The surface this nanobody covers has a helical part and an adjoining stretch of beta strand, offering both side chains to pack against and backbone to hydrogen bond with. It belongs to the target, a DUF4286 family protein from a Flavobacteriales bacterium. All structures and binding outcomes here are computer predictions, not measurements.

Target sequence: MIVYNVSCSVDKSIIKDWLKWIIENHIPEILSCSRFIEAKIYRVVSSKENDITYAIAYKCHNIKDLHHYQANFALDLQKKHLDKFGEKVFCFRTVLEEINIKK

Starting nanobody: QVQLVESGGGPVEAGGSLRLSCAASGRTDSIYLMAWFRQAPGKEREFLSVLVWESGSTSIADSVKGRFTMSRDPAKITVYLQMNGLKPEDTAVYYCAALSNINGDNPFRSRAYDDWGQGTQVTVSS

Predicted complex (target, then binder):
Amino acid sequence: MIVYNVSCSVDKSIIKDWLKWIIENHIPEILSCSRFIEAKIYRVVSSKENDITYAIAYKCHNIKDLHHYQANFALDLQKKHLDKFGEKVFCFRTVLEEINIKK
Amino acid sequence: QVQLVESGGGPVEAGGSLRLSCAASGRTDSIYLMAWFRQAPGKEREFLSVLVWESGSTSIADSVKGRFTMSRDPAKITVYLQMNGLKPEDTAVYYCAALSNINGDNPFRSRAYDDWGQGTQVTVSS
């Protein structure tokens, strides 16, 4: 399994608007056009009130499915996100391969 | 590491056209994205266009949409920026950039890119 993880540092002034848009519009749009089979969103637990980071984990079966998303849809969707929230959100993308730990 | 060499810049009259080239060499087997940016004196680098190497898909900045197009030649490992209807405000140093890592920042930001060319000057006279 491949996980496409998007870690977003979000300015506290836009958290409600960003979360609403991410959950109700952006994640559904990504899932509808891609081969991702699920998405989960996490808030990074921090003792610092101004340290506001979310992780959005998109799962797909293999790297080819991720490359299909990247080749055809990712740029347009990333542009929509940047156009809406600009410098108030910083996202870093990490591609992960799931390592099976069960025997 | 990828080495990038831009060419095709120079003086041009307003309304004219130029085609910029950026040839990639070195470790080119893992290139994910190639992009064009420009920088006018005293300004930050401005995003112009990005191309997904695998598919040739592009995204163009709204400020130049309809005038600029990006393309590639996979055999030469080269990208192009076709610039039509040039205006004096297009005067800048034009930079080619490459990203070989699928991890990273938003590709519409200059800091996302690992490797940069030296730039080519475009000067548009009125």

Numbering runs sequentially along each chain, with no antibody scheme. At the start, the binder's CDR2 lies against the target's helical A71 and L75, while CDR3 spans from L75 to the strand at F90 through V95. Each trial is compared with the parent sequence, meaning the best design so far, and changes are always in the binder.

## Trial 1: I102->L

If the binder takes on I102->L, its engagement with the target will likely be preserved. This CDR3 position packs against the target's V95 with either residue, so the two similarly sized hydrophobic side chains seem interchangeable. The parent sequence keeps I102.

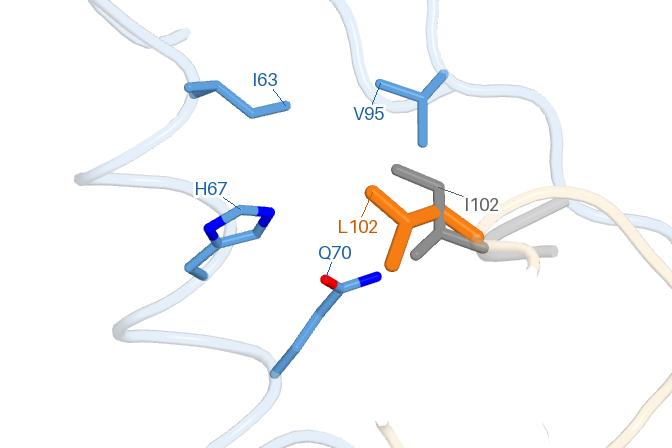
I102->L beside target I63, H67, Q70 and V95, with the old side chain gray, the new one orange and target residues blue. Dashes in these pictures mark polar contacts in a single prediction; some don't hold up in repeat predictions, and the text doesn't count them.

## Trial 2: N106->H + F108->M

What N106->H + F108->M does, basically, is reduce predicted binding sharply. In CDR3, N106 only grazes the target, whereas F108 rests on target L75, Q78, K79 and L82. The variant has no reliable pose. Losing the ring is a plausible cause, but the changes cannot be separated, and both are dropped.

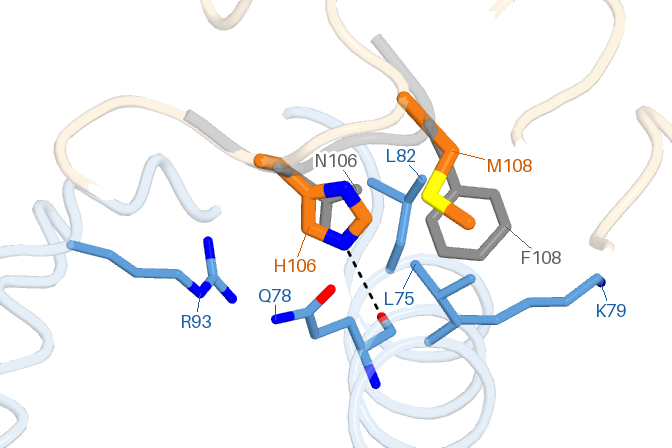
N106->H + F108->M near target L75, Q78, K79, L82 and R93.

## Trial 3: Y32->F + N103->F

Here Y32->F + N103->F is examined. Predicted binding is greatly diminished by it. In the parent sequence, CDR1's Y32 lies against target Q70, and CDR3's N103 touches T94 and hydrogen bonds to the V95 backbone. Both changes remove polar groups, but with no trustworthy pose neither can be singled out. Neither is kept.

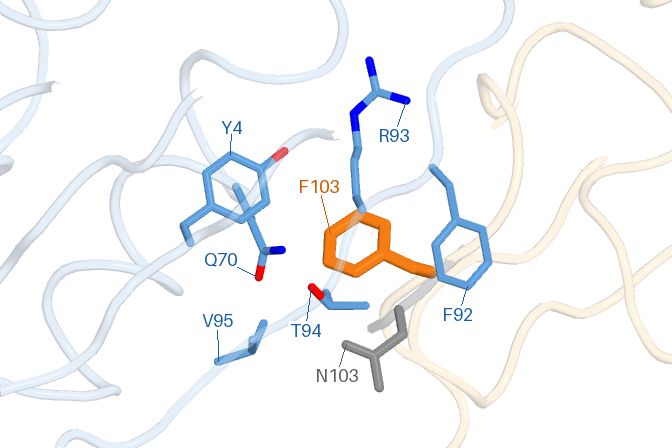
N103->F near target Y4, Q70 and F92 through V95.

## Trial 4: N106->E

With N106->E, the binder's engagement will likely be enhanced. Asparagine only brushes target Q78, L82, C91 and R93, whereas glutamate hydrogen bonds to the C91 backbone, and the binder's D105 settles against target F92. The extra reach probably helps, as may a negative charge near R93. E106 joins the parent sequence.

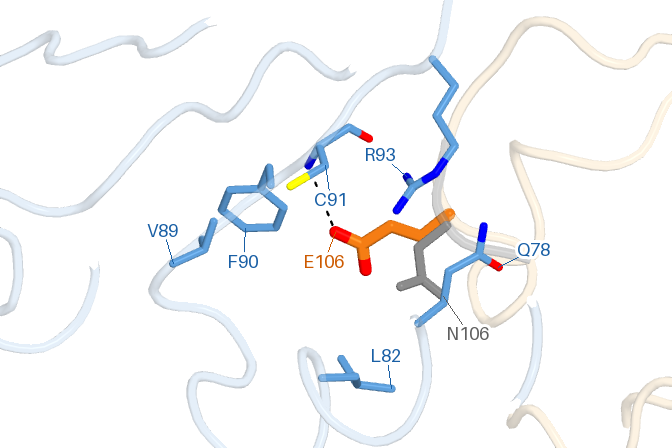
N106->E among target Q78, L82, V89, F90, C91 and R93.

## Trial 5: G104->W

G104->W cuts predicted binding drastically. CDR3's G104 makes a backbone-to-backbone hydrogen bond with target R93, and the variant cannot be placed with confidence. An indole is probably too bulky where the two chains come so close. Glycine stays.

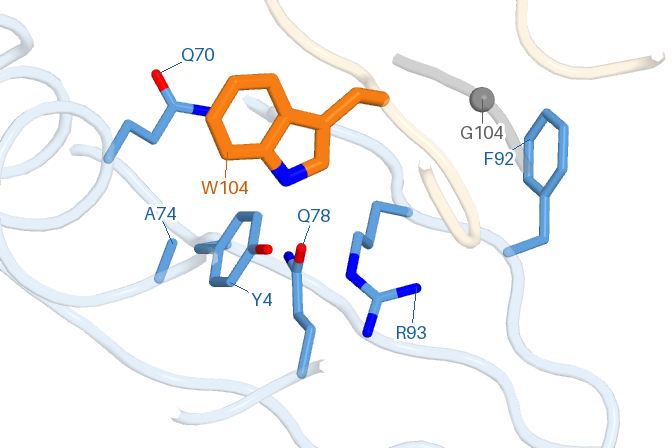
G104->W laid onto the earlier design's pose, near target Y4, Q70, A74, Q78, F92 and R93.

## Trial 6: F108->L

Next is F108->L, and predicted binding is severely diminished by it. The ring now lies on target Q78, K79 and L82, and leucine yields no dependable pose. Hydrophobicity alone seems insufficient here, so F108 remains.

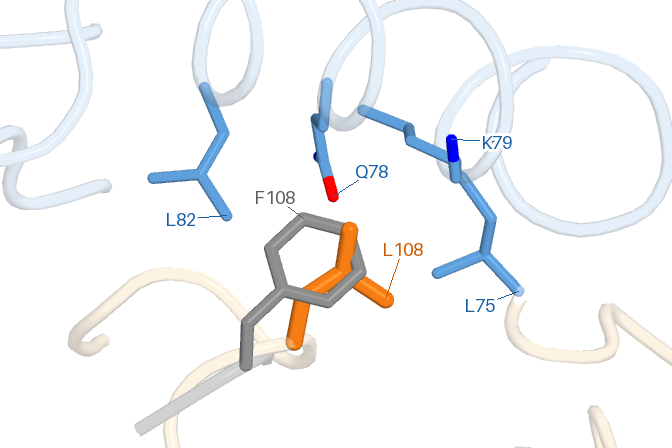
F108->L beside target L75, Q78, K79 and L82.

## Trial 7: E106->R

If the binder takes on E106->R, its engagement will likely be impaired. Arginine packs on target C91 and moves the hydrogen bond to the V89 backbone. The binder's N103 regains a contact with T94, but D105 leaves F92. A positive charge near target R93 may be the drawback. E106 is retained.

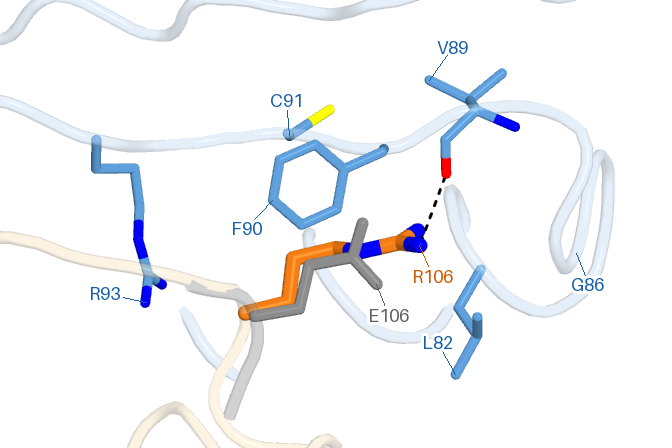
E106->R among target L82, G86, V89, F90, C91 and R93.

## Trial 8: G104->L

What G104->L does is reduce modelled binding steeply. As with tryptophan, no credible pose emerges, which suggests that even a medium-sized hydrophobic side chain disturbs the backbone pairing with target R93. The change is discarded.

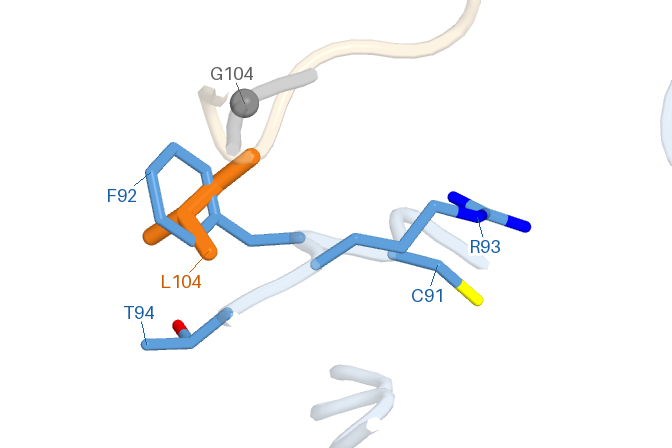
G104->L laid onto the earlier design's pose, along target C91, F92, R93 and T94.

## Trial 9: E54->V + I102->Y

Here E54->V + I102->Y is examined, and predicted binding falls a long way. Position 54 in CDR2 hardly reaches the target with either residue. Tyrosine at 102 trades target V95 for the helical H67 and Q70, while the binder's R111 picks up F90. Leaving the strand may be costly, though neither change is tested alone. Both are dropped.

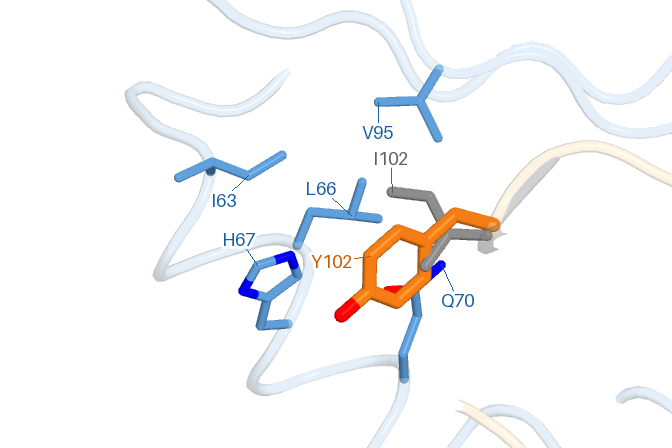
I102->Y near target I63, L66, H67, Q70 and V95.

## Trial 10: S57->K

Given S57->K, the binder is expected to engage the target better. By now this CDR2 serine only skims target A71 and L75. Lysine packs against N72 and forms a salt bridge with D76, so its length and charge appear to suit the helical surface. K57 enters the parent sequence.

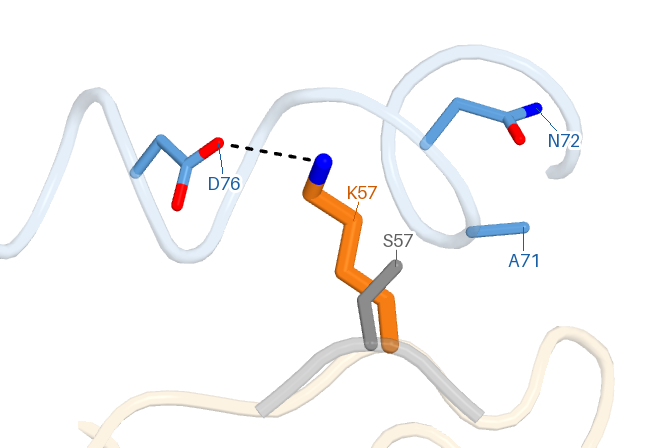
S57->K beside target A71, N72 and D76.

## Trial 11: N103->F

What N103->F does on its own is reduce predicted binding heavily. The ring packs on target T94 and V95, and the binder's I102 gains a backbone hydrogen bond to Q70, but asparagine's bond to the V95 backbone is gone. Packing apparently cannot replace it, so N103 stays.

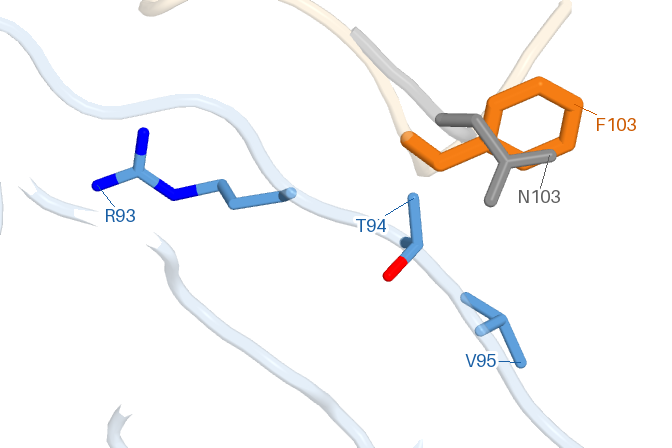
N103->F against target R93, T94 and V95.

## Trial 12: P107->L

P107->L comes next, and modelled binding is greatly diminished by it. Both residues at this CDR3 position rest on target L75 and Q78, so the contacts do not explain the loss. Proline may hold the loop in shape, and it is kept.

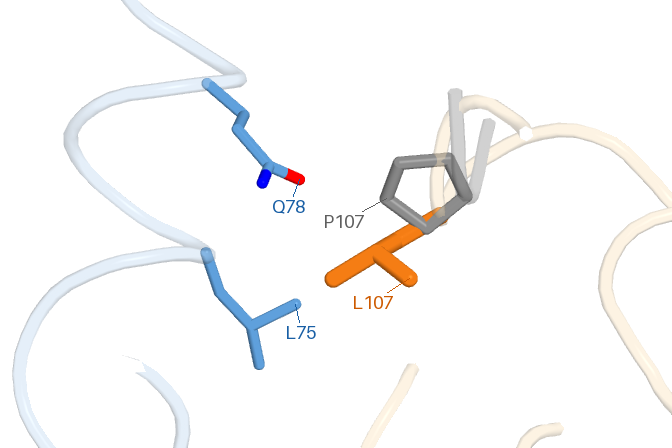
P107->L against target L75 and Q78.

## Trial 13: N103->D

If the binder takes on N103->D, its engagement will likely be badly impaired. Aspartate touches target T94 but loses the V95 backbone bond, despite new contacts from binder Y32 to Q70 and I102 to L66. Like phenylalanine, aspartate has no side-chain hydrogen bond donor, which may be what this spot requires. N103 remains.

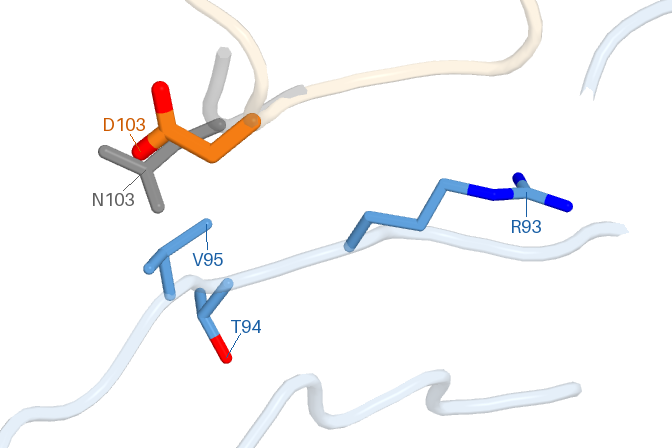
N103->D against target R93, T94 and V95.

## Trial 14: F108->L

What F108->L does, now alongside K57, is again reduce predicted binding sharply. Leucine holds target K79 and L82 but misses Q78. The binder's S59 and D105 lose L75 and F92, though K57 bonds to the N72 backbone and R111 reaches F90. The broader ring seems to seat the interface better, and F108 stays.

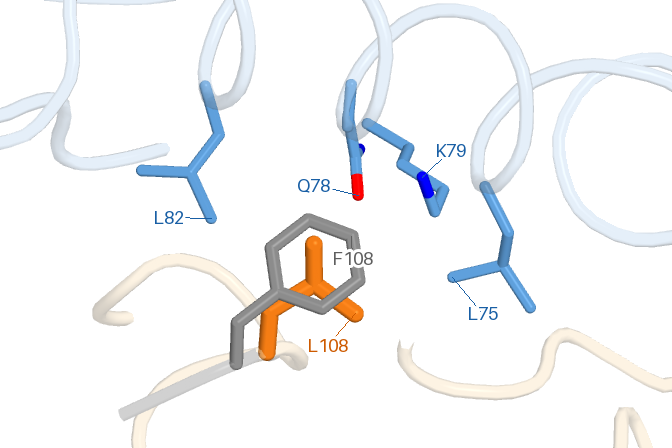
F108->L near target L75, Q78, K79 and L82.

## Trial 15: F108->S + R109->H

Here F108->S + R109->H is examined. Predicted binding is far weaker for it, with no reliable pose. Serine removes the ring from target Q78, K79 and L82, while histidine replaces the CDR3 arginine lying on F90. This fits the other F108 results but leaves the role of R109 unresolved. Neither change is kept.

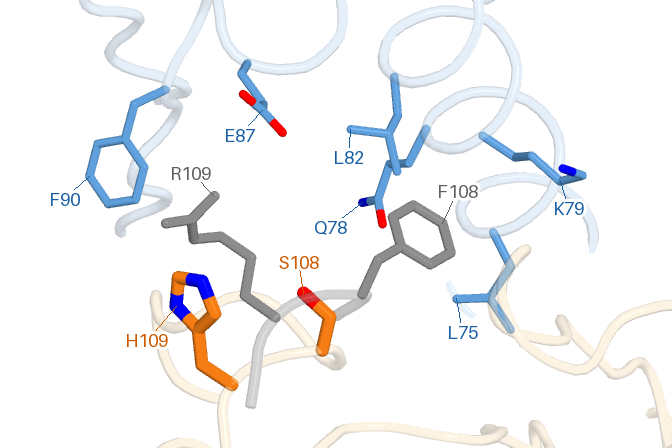
F108->S + R109->H near target L75, Q78, K79, L82, E87 and F90.

## Trial 16: Y32->F + S59->L

With Y32->F + S59->L, engagement will likely be enhanced. F32 packs on target Q70 just as tyrosine does. In CDR2, L59 keeps serine's contact with L75 and adds K79. More nonpolar coverage is a plausible explanation, but neither change is isolated. Both pass into the parent sequence.

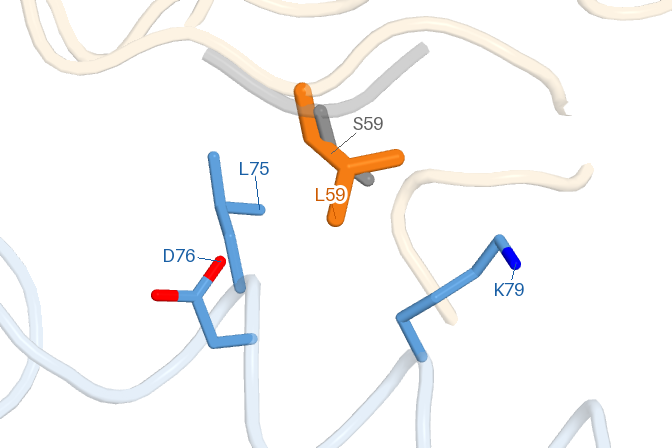
S59->L beside target L75, D76 and K79.

## Trial 17: D105->F

What D105->F does, basically, is reduce predicted binding. This CDR3 position leaves target F92 for Q70, A74 and L75, with a backbone hydrogen bond to Q78. The binder's F32 and I102 gain helical contacts, but V52 loses L75, and S55 loses its packing and hydrogen bond at A71. The ring seems to fit at CDR2's expense, so D105 stays.

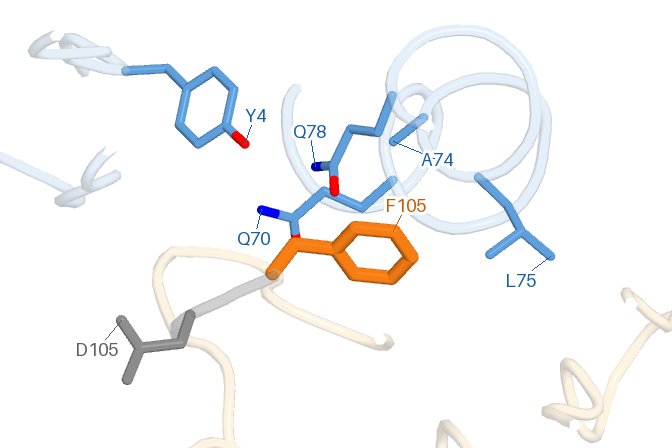
D105->F with the old binder laid onto the new pose, near target Y4, Q70, A74, L75 and Q78.

## Trial 18: G104->N

Here G104->N is examined. Predicted binding is diminished, though less than with tryptophan or leucine. The backbone bond to target R93 survives and the binder's E54 gains A71, but N104 takes over F92 from D105. Even a modest polar side chain appears to crowd this spot. Glycine is retained.

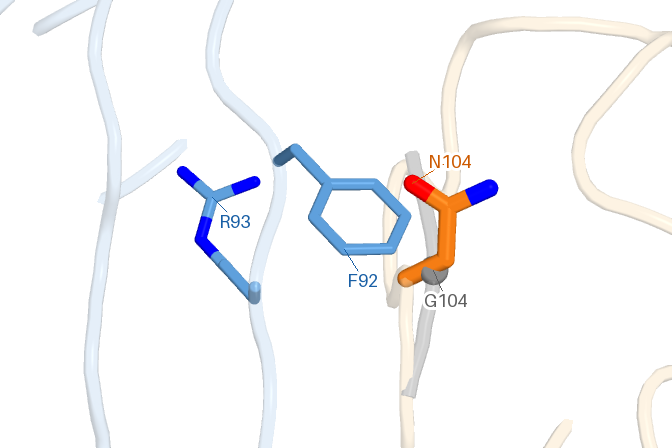
G104->N beside target F92 and R93.

## What this target wants

The best design comes from trial 16 and carries Y32->F + S57->K + S59->L + N106->E. It has a confidently modelled interface and is predicted to bind far better than the start.

Final nanobody: QVQLVESGGGPVEAGGSLRLSCAASGRTDSIFLMAWFRQAPGKEREFLSVLVWESGKTLIADSVKGRFTMSRDPAKITVYLQMNGLKPEDTAVYYCAALSNINGDEPFRSRAYDDWGQGTQVTVSS

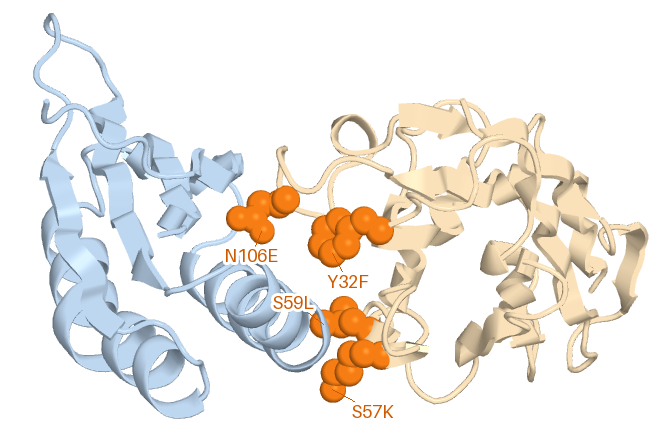
The final complex, with the target pale blue, the binder pale orange and side chains that differ from the start as orange spheres.

Along the strand, the predictions favor isoleucine or leucine at binder position 102 against target V95, asparagine at 103 bonding to the V95 backbone, and glycine at 104 pairing with R93. They also favor D105 against F92 and glutamate at 106, which in the final model packs on C91 and forms a salt bridge with R93.

On the helical side, they favor the binder's P107 over target L75 and Q78, the F108 ring across Q78, K79 and L82, and lysine at 57 opposite D76. F32 on Q70 and L59 on L75 and K79 are supported only as a pair. The binder's V50, V52, S55, D62 and R109 also make contacts, but none is tested alone.

The predictions argue against side chains at 104, losing the amide at 103, a ring at 105, arginine at 106, leucine at 107 and smaller, nonaromatic residues at 108.